Side-chain replacements in a nanobody against endoribonuclease HigB

The surface this nanobody covers on the bacterial endoribonuclease HigB is a stretch of helices and connecting loops. It offers a hydrophobic patch of phenylalanine, valine and tyrosine, along with a histidine, several charged side chains and some exposed loop backbone.

Target sequence: MAFAKIKHRGLKEVFIKGRSSRIGYQYQANATRILDFLDVIHELEDCNGYRDFHSLKGNRKGQYAMSVSGNYRIVFTYRDGDVTIEDFADYH

Starting nanobody (VHH) sequence: QLQLVESGGGLVQAGGSLRLSCTASGSTDIYGWFRQGPGKEREFVAYIVLNSGSGYYADSVKGRFTISRDNAKNTLYLQMNSLKSEDTAVYYCAADLDSRGRTRVWGKGTRVTVSS

Co-folded model of the target and the binder:
């Protein structure tokens, strides 16, 4: 298991239970796919080309994002083989 | 000791199809395909998760490529349809060297060239 921590309660519920009232239902399938992918990566470079993976800048320097759908992204960090899920954020 | 033997690469016209094969000598938690185009970083192409059989695909290949595995032959496949010039690359299969999945074994790669 690659997750050190899931800091967003809605994403934690989606990962553990398969659903959450804290995440719009239209995003939950894609969020589940992204979390399942991040759970099985071997290194950060495995994310290159998947779901618009990219590094964030400014206040989120050292964080990464993947697109869920529309304007929403999953924000995460990667350290020593461990992924921490940081946020479920609106586009911007 | 995990070893990977790749086949199926070649020259193909745009719009065409190829199937890549990778035979592994051991079991692993995940098999994957990656590629590296001229002057580019290695990028993810496809993963299959052994337990669920679920496939994961890079944005650029989703809907055109299909990863599959034949457990009896211990062989991983990548079916590539509707090929584009952007798919020109050396394709590598990847597997884990140990049970924890922290050490990766790569094949030597098979070249795919898509002509227009």
């Amino acid at each position: 298991m690659a997750f050190a921590k899931i800091k967003h309660r809605g994403l934690k519920e989606v990962f553990i239970k398969g659903r959450s009232s804290r995440i719009g239902y239209q995003y939950q399938a894609n969020a589940t796919r992204i979390l399942d992918f991040l759970d099985v990566i071997h290194e950060l470079e495995d994310c290159n080309g998947y779901r618009d993976f990219h590094s964030l800048k400014g206040n989120r320097k050292g964080q990464y994002a993947m697109s869920v759908s529309g304007n929403y992204r999953i924000v995460f960090t990667y350290r020593d083989g461990d992924v921490t899920i940081e946020d479920f954020a609106d586009y911007h | 000791q995990l070893q990977l033997v790749e086949s199926g690469g070649g020259l193909v016209q745009a719009g065409g199809s190829l199937r890549l094969s990778c035979t592994a000598s051991g079991s692993t938690d995940i098999y994957g395909w990656f590629r590296q185009g001229p002057g580019k970083e290695r990028e993810f192409v496809a993963y299959i998760v052994l337990n669920s059989g679920s496939g994961y695909y890079a944005d650029s290949v989703k809907g055109r490529f299909t990863i599959s595995r034949d457990n009896a032959k211990n062989t991983l496949y990548l079916q590539m349809n509707s090929l584009k010039s952007e798919d020109t690359a050396v394709y590598y299969c990847a597997a884990d060297l140990d049970s924890r999945g922290r050490t990766r074994v790569w094949g030597k790669g098979t070249r795919v060239t898509v002509s227009s």

The structures and effects described here come from comparing computed models of the complex, and none is measured. Residues are numbered sequentially along each chain, not by an antibody scheme.

In the starting model, the binder's Phe44, Tyr47 and Tyr56 gather around target Phe37, while binder Asp59 hydrogen-bonds to the backbone of the target loop from Gly49 to Asp52. The binder's third variable loop, CDR3, meets the region around target His42. Each variant is made from the best design so far and compared with it, and a replacement is carried forward only where stated.

1. Arg104Ser, in the binder's CDR3, is predicted to diminish binding. The arginine lies against target His42 and forms salt bridges with target Glu43 and Asp46. With serine, the binder can no longer be placed reliably on the target. A short, neutral side chain presumably has neither the reach nor the charge to serve this acidic patch.

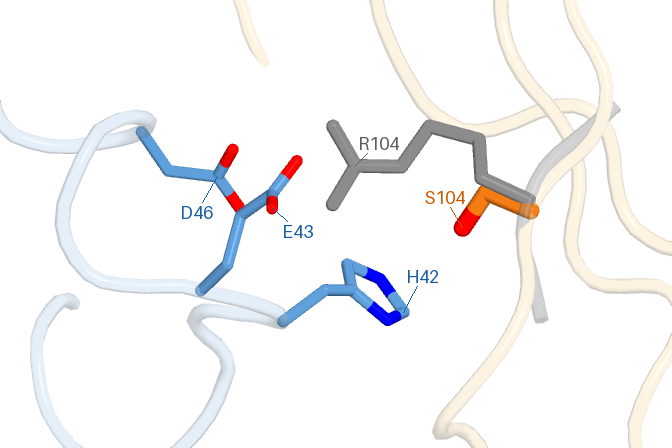
Arg104Ser laid onto the earlier design's pose, with the old side chain in gray, the new one in orange and target His42, Glu43 and Asp46 in blue. Throughout, dashed lines are the polar contacts of just the one model drawn; the text counts only contacts that most of the models share.

2. Arg102Tyr, also in CDR3, underperforms in silico. Arg102 only grazes target Asp80, Gly81 and Asp82, yet the tyrosine variant has no dependable binding mode. A loose attraction between the arginine and those aspartates may matter, though such faint contacts do not explain the result well.

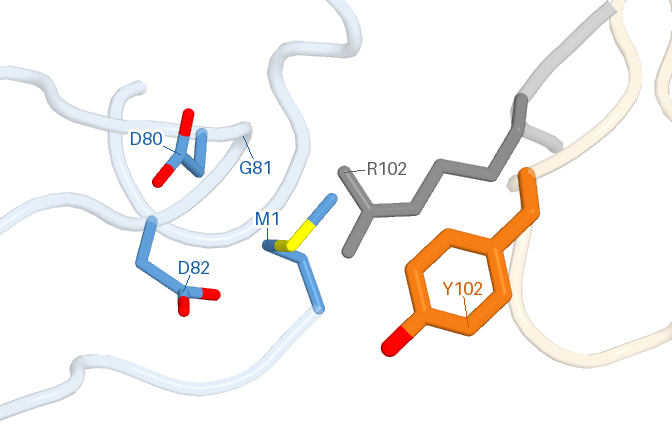
Arg102Tyr with target Met1, Asp80, Gly81 and Asp82.

3. With Tyr56Phe, at the far edge of the binder's CDR2, predicted binding is about unchanged. Both rings rest against target Arg33, Asp36 and Phe37. Phenylalanine is tyrosine without its hydroxyl, so that group appears to add little in this design. Tyrosine stays.

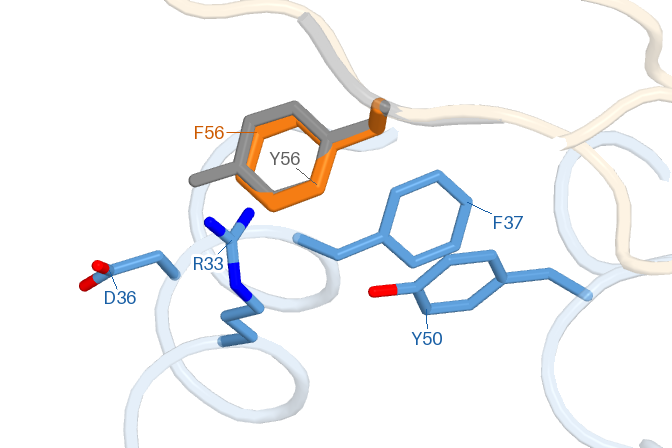
Tyr56Phe with target Arg33, Asp36, Phe37 and Tyr50.

4. Tyr56Arg performs on a par with the best design so far in silico. The arginine still leans on target Arg33 and adds a salt bridge to target Asp36. However, it gives up the contact with target Phe37 and puts a positive charge beside that of Arg33, while binder Asp59 stops packing against target Tyr50. The gain and the losses plausibly cancel.

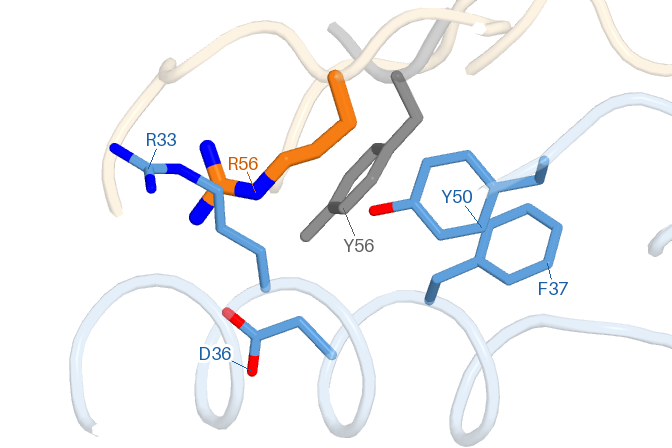
Tyr56Arg alongside target Arg33, Asp36, Phe37 and Tyr50.

5. Ile30Pro, in the binder's CDR1, makes no appreciable difference to predicted binding. Neither residue keeps up a contact with the target. Proline restricts the backbone and removes its amide hydrogen, but the loop seems to accept that here without benefiting from it.

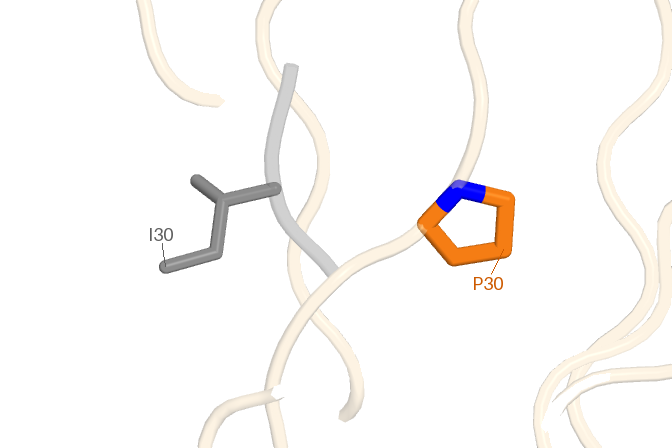
Ile30Pro, with the old binder laid onto the new pose and no target residue near enough to draw.

6. The Arg102Ile variant is predicted to diminish binding. Where arginine brushes target Asp80, Gly81 and Asp82, isoleucine leaves the placement of the whole binder uncertain. An aromatic and a branched aliphatic residue have now fared alike, which suggests that hydrophobic bulk cannot stand in for arginine's charge or flexibility.

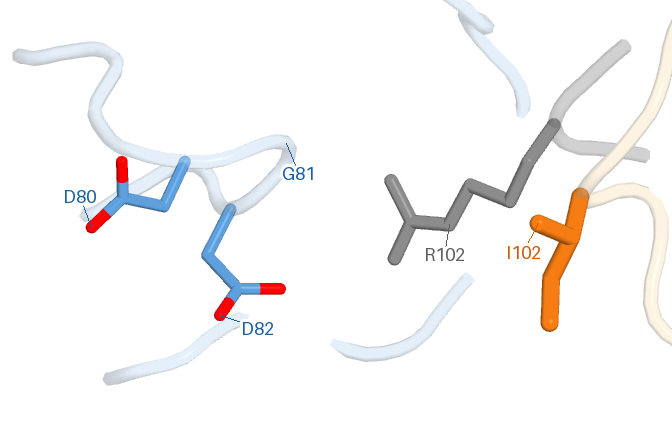
Arg102Ile with target Asp80, Gly81 and Asp82.

7. Tyr47Ser, at the start of the binder's CDR2, underperforms in silico. The tyrosine sits against target Phe37 and Val40 and hydrogen-bonds to target Asp46, so it suits a spot where nonpolar and charged surfaces meet. The serine variant gives no convincing complex. Serine retains a hydroxyl, but it is probably too short to reach the aspartate or cover the hydrophobic patch.

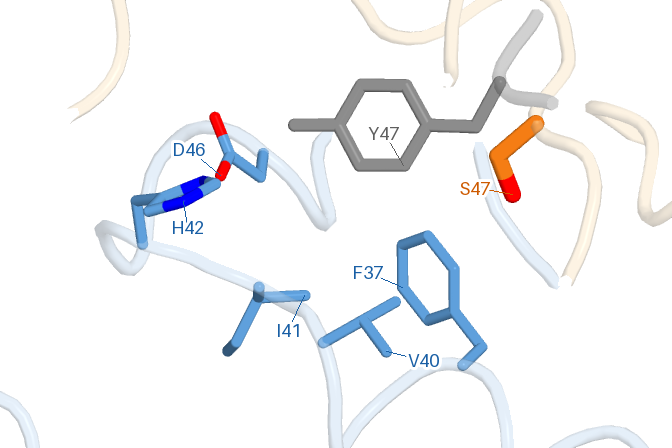
Tyr47Ser with target Phe37, Val40, Ile41, His42 and Asp46.

8. Binding is predicted to diminish with Arg104Gln. Glutamine is longer than serine and can donate hydrogen bonds, but it cannot reproduce arginine's salt bridges to target Glu43 and Asp46, and the binder finds no well-defined position. Polarity without charge seems insufficient here.

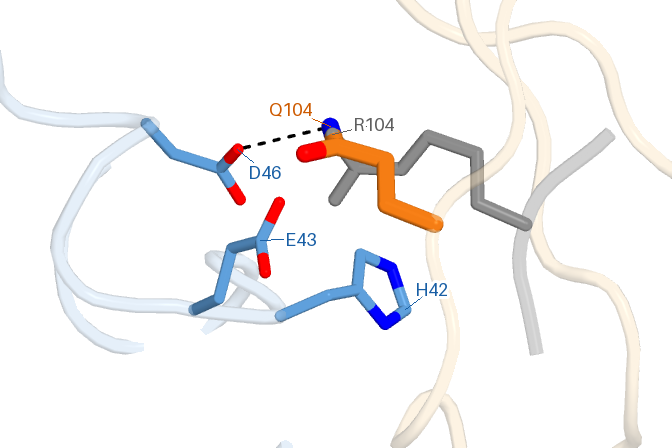
Arg104Gln with target His42, Glu43 and Asp46.

9. Arg104Tyr underperforms the best design so far in silico. An aromatic ring could in principle take over arginine's packing against target His42, but no trustworthy arrangement emerges. As with serine and glutamine, a likely cost is the missing positive charge beside the target's carboxylates.

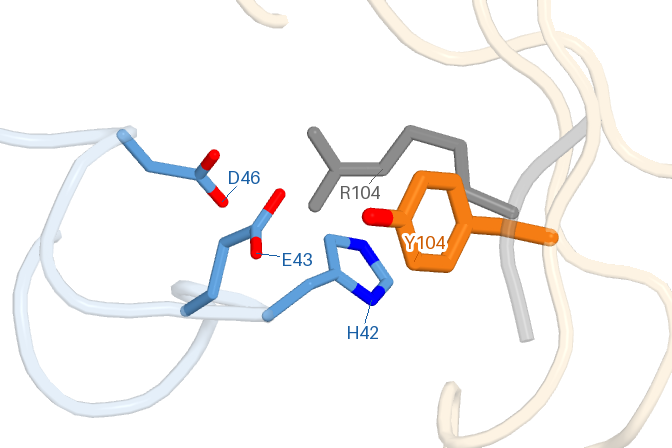
Arg104Tyr laid onto the earlier design's pose, with target His42, Glu43 and Asp46.

10. Asp96Tyr, early in the binder's CDR3, is predicted to diminish binding. The aspartate hydrogen-bonds to target His42, whereas the tyrosine variant cannot be positioned with confidence. Losing a compact polar partner for the histidine may be responsible, and the much larger ring may also crowd the site.

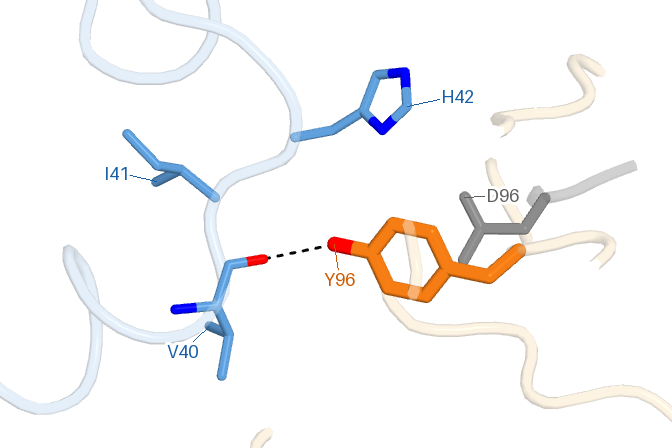
Asp96Tyr with target Val40, Ile41 and His42.

11. Gly55Leu, in the binder's CDR2, is predicted to boost binding greatly. Position 55 hydrogen-bonds to target Arg33 through its backbone both before and after, and the leucine side chain adds no contact of its own. The gains appear next door, where binder Tyr56 picks up a hydrogen bond to the backbone of target Arg33 and packs against target Tyr50. Glycine allows unusual backbone freedom, so one reasonable reading is that leucine steadies this segment and seats the neighboring ring better. This variant becomes the best design so far.

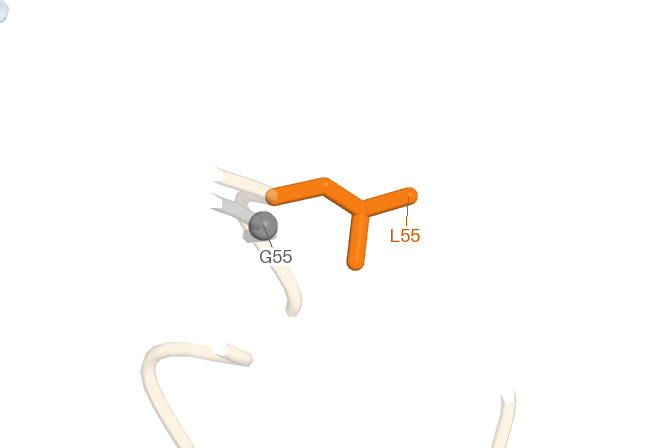
Gly55Leu, with no target residue close enough to be drawn.

12. Leu97Ile, in CDR3, leaves predicted binding about level with that of the Leu55 design. Neither isomer touches the target consistently, so moving the branch point of the side chain has little apparent bearing on the interface. Leucine is retained.

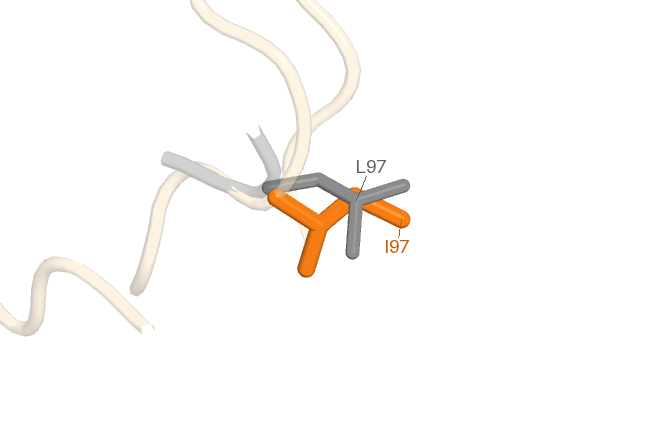
Leu97Ile, with no target residue within drawing range.

13. Val49Asp, within the binder's CDR2, underperforms in silico. Either residue only skims target Val40, but contacts disappear elsewhere. Binder Tyr31 loses the hydrogen bond and packing it has with target His42 in the best design so far, and binder Tyr56 loses its bond to the backbone of target Arg33. A carboxylate beside a nonpolar surface may be poorly solvated and unsettle the surrounding loops.

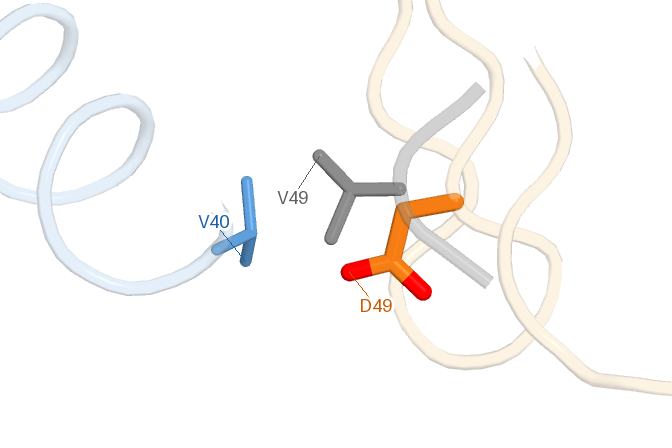
Val49Asp with target Val40.

14. Arg104Met is predicted to diminish binding sharply. Methionine offers much of arginine's length and flexibility, but it has no charge to pair with target Glu43 and Asp46, and the modelled complex becomes unreliable. Even with Leu55 present, the position appears to need arginine's charged head as well as a chain that can lie along target His42.

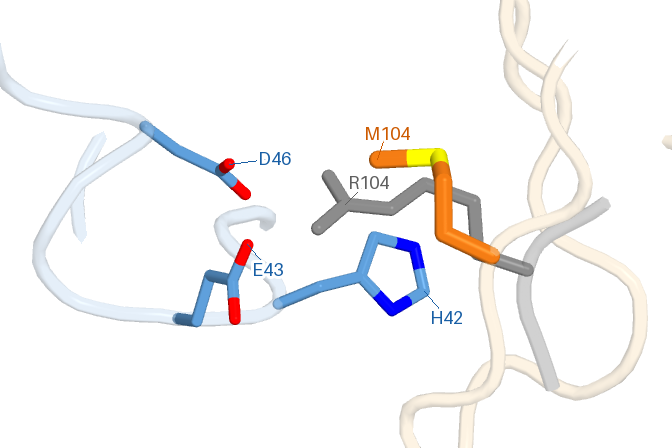
Arg104Met with target His42, Glu43 and Asp46.

15. In silico, Asp96Met underperforms the best design so far. Methionine trades the aspartate's hydrogen bond to target His42 for packing against the same residue, and binder Tyr31 loses its contacts with that histidine. Taken with the tyrosine variant, this suggests that a small polar residue fits position 96 better than a large, mostly nonpolar one.

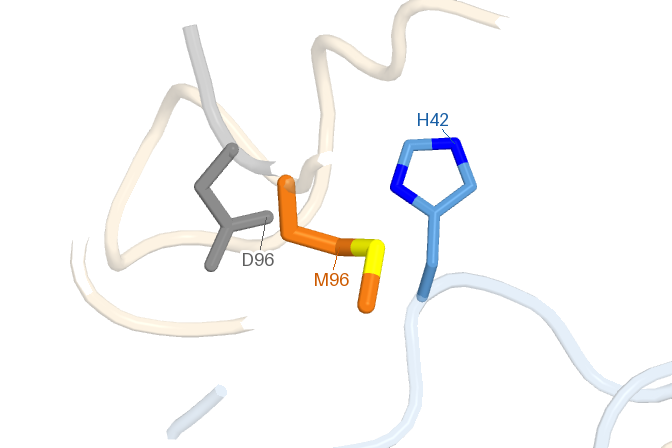
Asp96Met with target His42.

16. Tyr31Met, in the binder's CDR1, outperforms the best design so far in silico. The tyrosine hydrogen-bonds to target His42 and rests against it, while methionine makes no lasting target contact. Elsewhere, binder Ile30 gains packing against target Val40, as does binder Tyr56 against target Asp36. Lost are the hydrogen bonds from binder Tyr56 to the target Arg33 backbone and from binder Asp96 to target His42, along with the salt bridge from binder Arg104 to target Glu43. The binder may settle into a better overall fit, but the contacts alone do not account for the gain. Met31 is carried forward with Leu55.

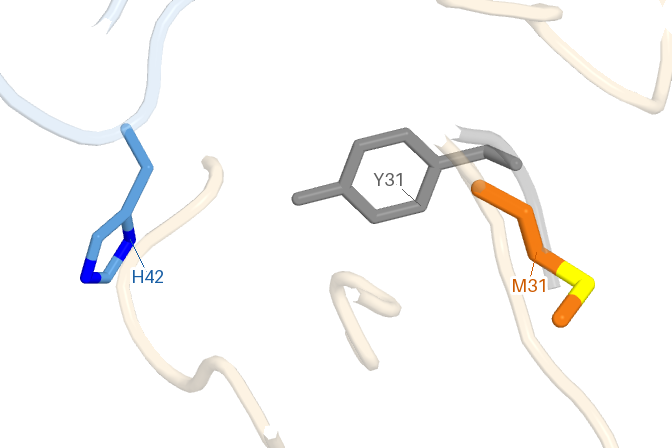
Tyr31Met with target His42.

17. Tyr56Lys underperforms by a wide margin in silico. At this stage the tyrosine nestles against target Asp36, Phe37 and Tyr50, and with lysine there is no credible docked arrangement. Arginine is tolerated here in variant 4, so positive charge alone is an unlikely explanation. Arginine's flat head may imitate a ring better than lysine can, or the design with Leu55 and Met31 may depend more heavily on the ring.

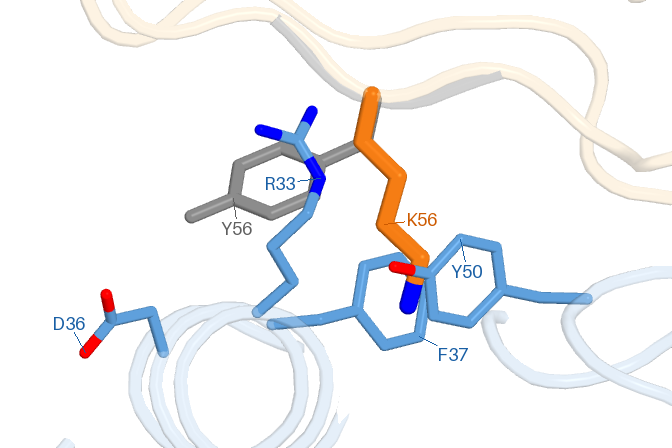
Tyr56Lys laid onto the earlier design's pose, with target Arg33, Asp36, Phe37 and Tyr50.

18. Asp98Tyr, in the binder's CDR3, is predicted to boost binding. Neither side chain holds a steady contact with the target, but binder Arg102 now hydrogen-bonds to the backbone of target Val40 and Ile41. The effect looks indirect. Tyrosine may reshape the loop, or removing a nearby negative charge may free the arginine to turn toward the target. Tyr98 is kept.

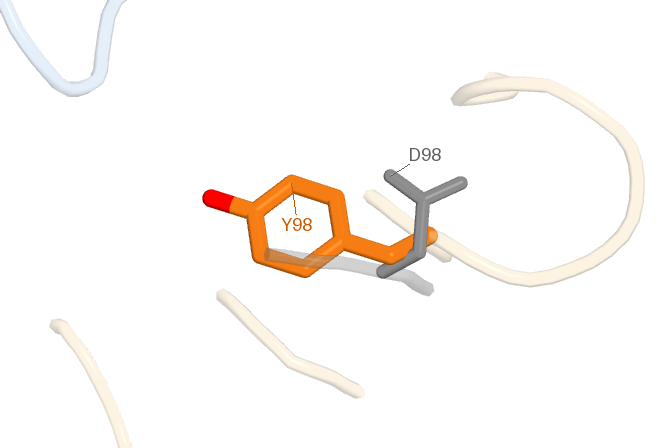
Asp98Tyr, with no target residue near enough to show.

19. With Tyr47Gln, binding is predicted to diminish severely. The tyrosine lies against target Phe37 and hydrogen-bonds to target Asp46, while the glutamine variant has no reliable placement. Like serine, glutamine can form hydrogen bonds but lacks a ring, which points to a need for a rigid aromatic surface that also holds a polar group in place.

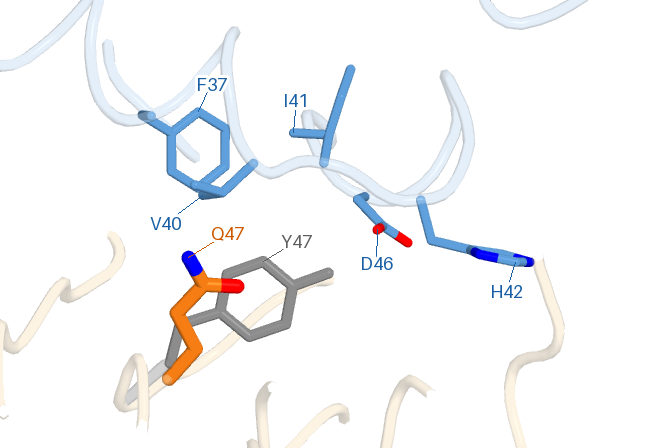
Tyr47Gln laid onto the earlier design's pose, with target Phe37, Val40, Ile41, His42 and Asp46.

The best design overall is Tyr31Met/Gly55Leu/Asp98Tyr. It far outperforms the starting nanobody in silico, and its interface is predicted with confidence.

Final sequence: QLQLVESGGGLVQAGGSLRLSCTASGSTDIMGWFRQGPGKEREFVAYIVLNSGSLYYADSVKGRFTISRDNAKNTLYLQMNSLKSEDTAVYYCAADLYSRGRTRVWGKGTRVTVSS

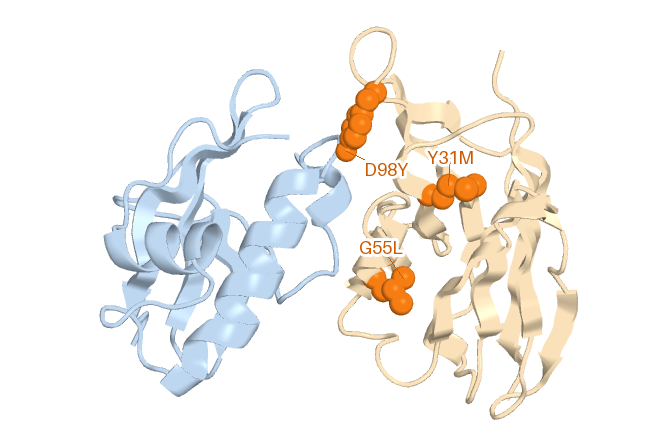
The whole final complex, with the target in pale blue, the binder in pale orange and the side chains changed by Tyr31Met/Gly55Leu/Asp98Tyr as orange spheres.

For this face of HigB, the predictions favor aromatic cover over target Phe37 and Tyr50, supplied by binder Phe44, Tyr47 and Tyr56. Position 47 does best with tyrosine, which also reaches target Asp46. Position 56 accepts phenylalanine or arginine in the starting design, but a ring looks like the safer choice. Beside target His42 and Asp46, the models prefer arginine at binder position 104 to every neutral residue tried. They also prefer arginine at 102, which ends up bonding to the target backbone, and the small, polar aspartate at 96.

The binder's framework supplies much of the remaining interface, although no variant tests it. Its Arg42 forms salt bridges with target Glu43 and Glu45, its Phe34 rests on target Asp46, and its residues 41 to 44 and Asp59 engage the target loop from Asn48 to Asp52.

Around these contacts, the predictions favor methionine at binder position 31, leucine at 55 and tyrosine at 98. None of these side chains makes a steady target contact, so they probably act by changing how other residues meet the surface. The changes to avoid, by the same predictions, are neutral residues at 102 or 104, polar residues without a ring at 47, lysine at 56, aspartate at 49 and bulky, largely nonpolar side chains at 96.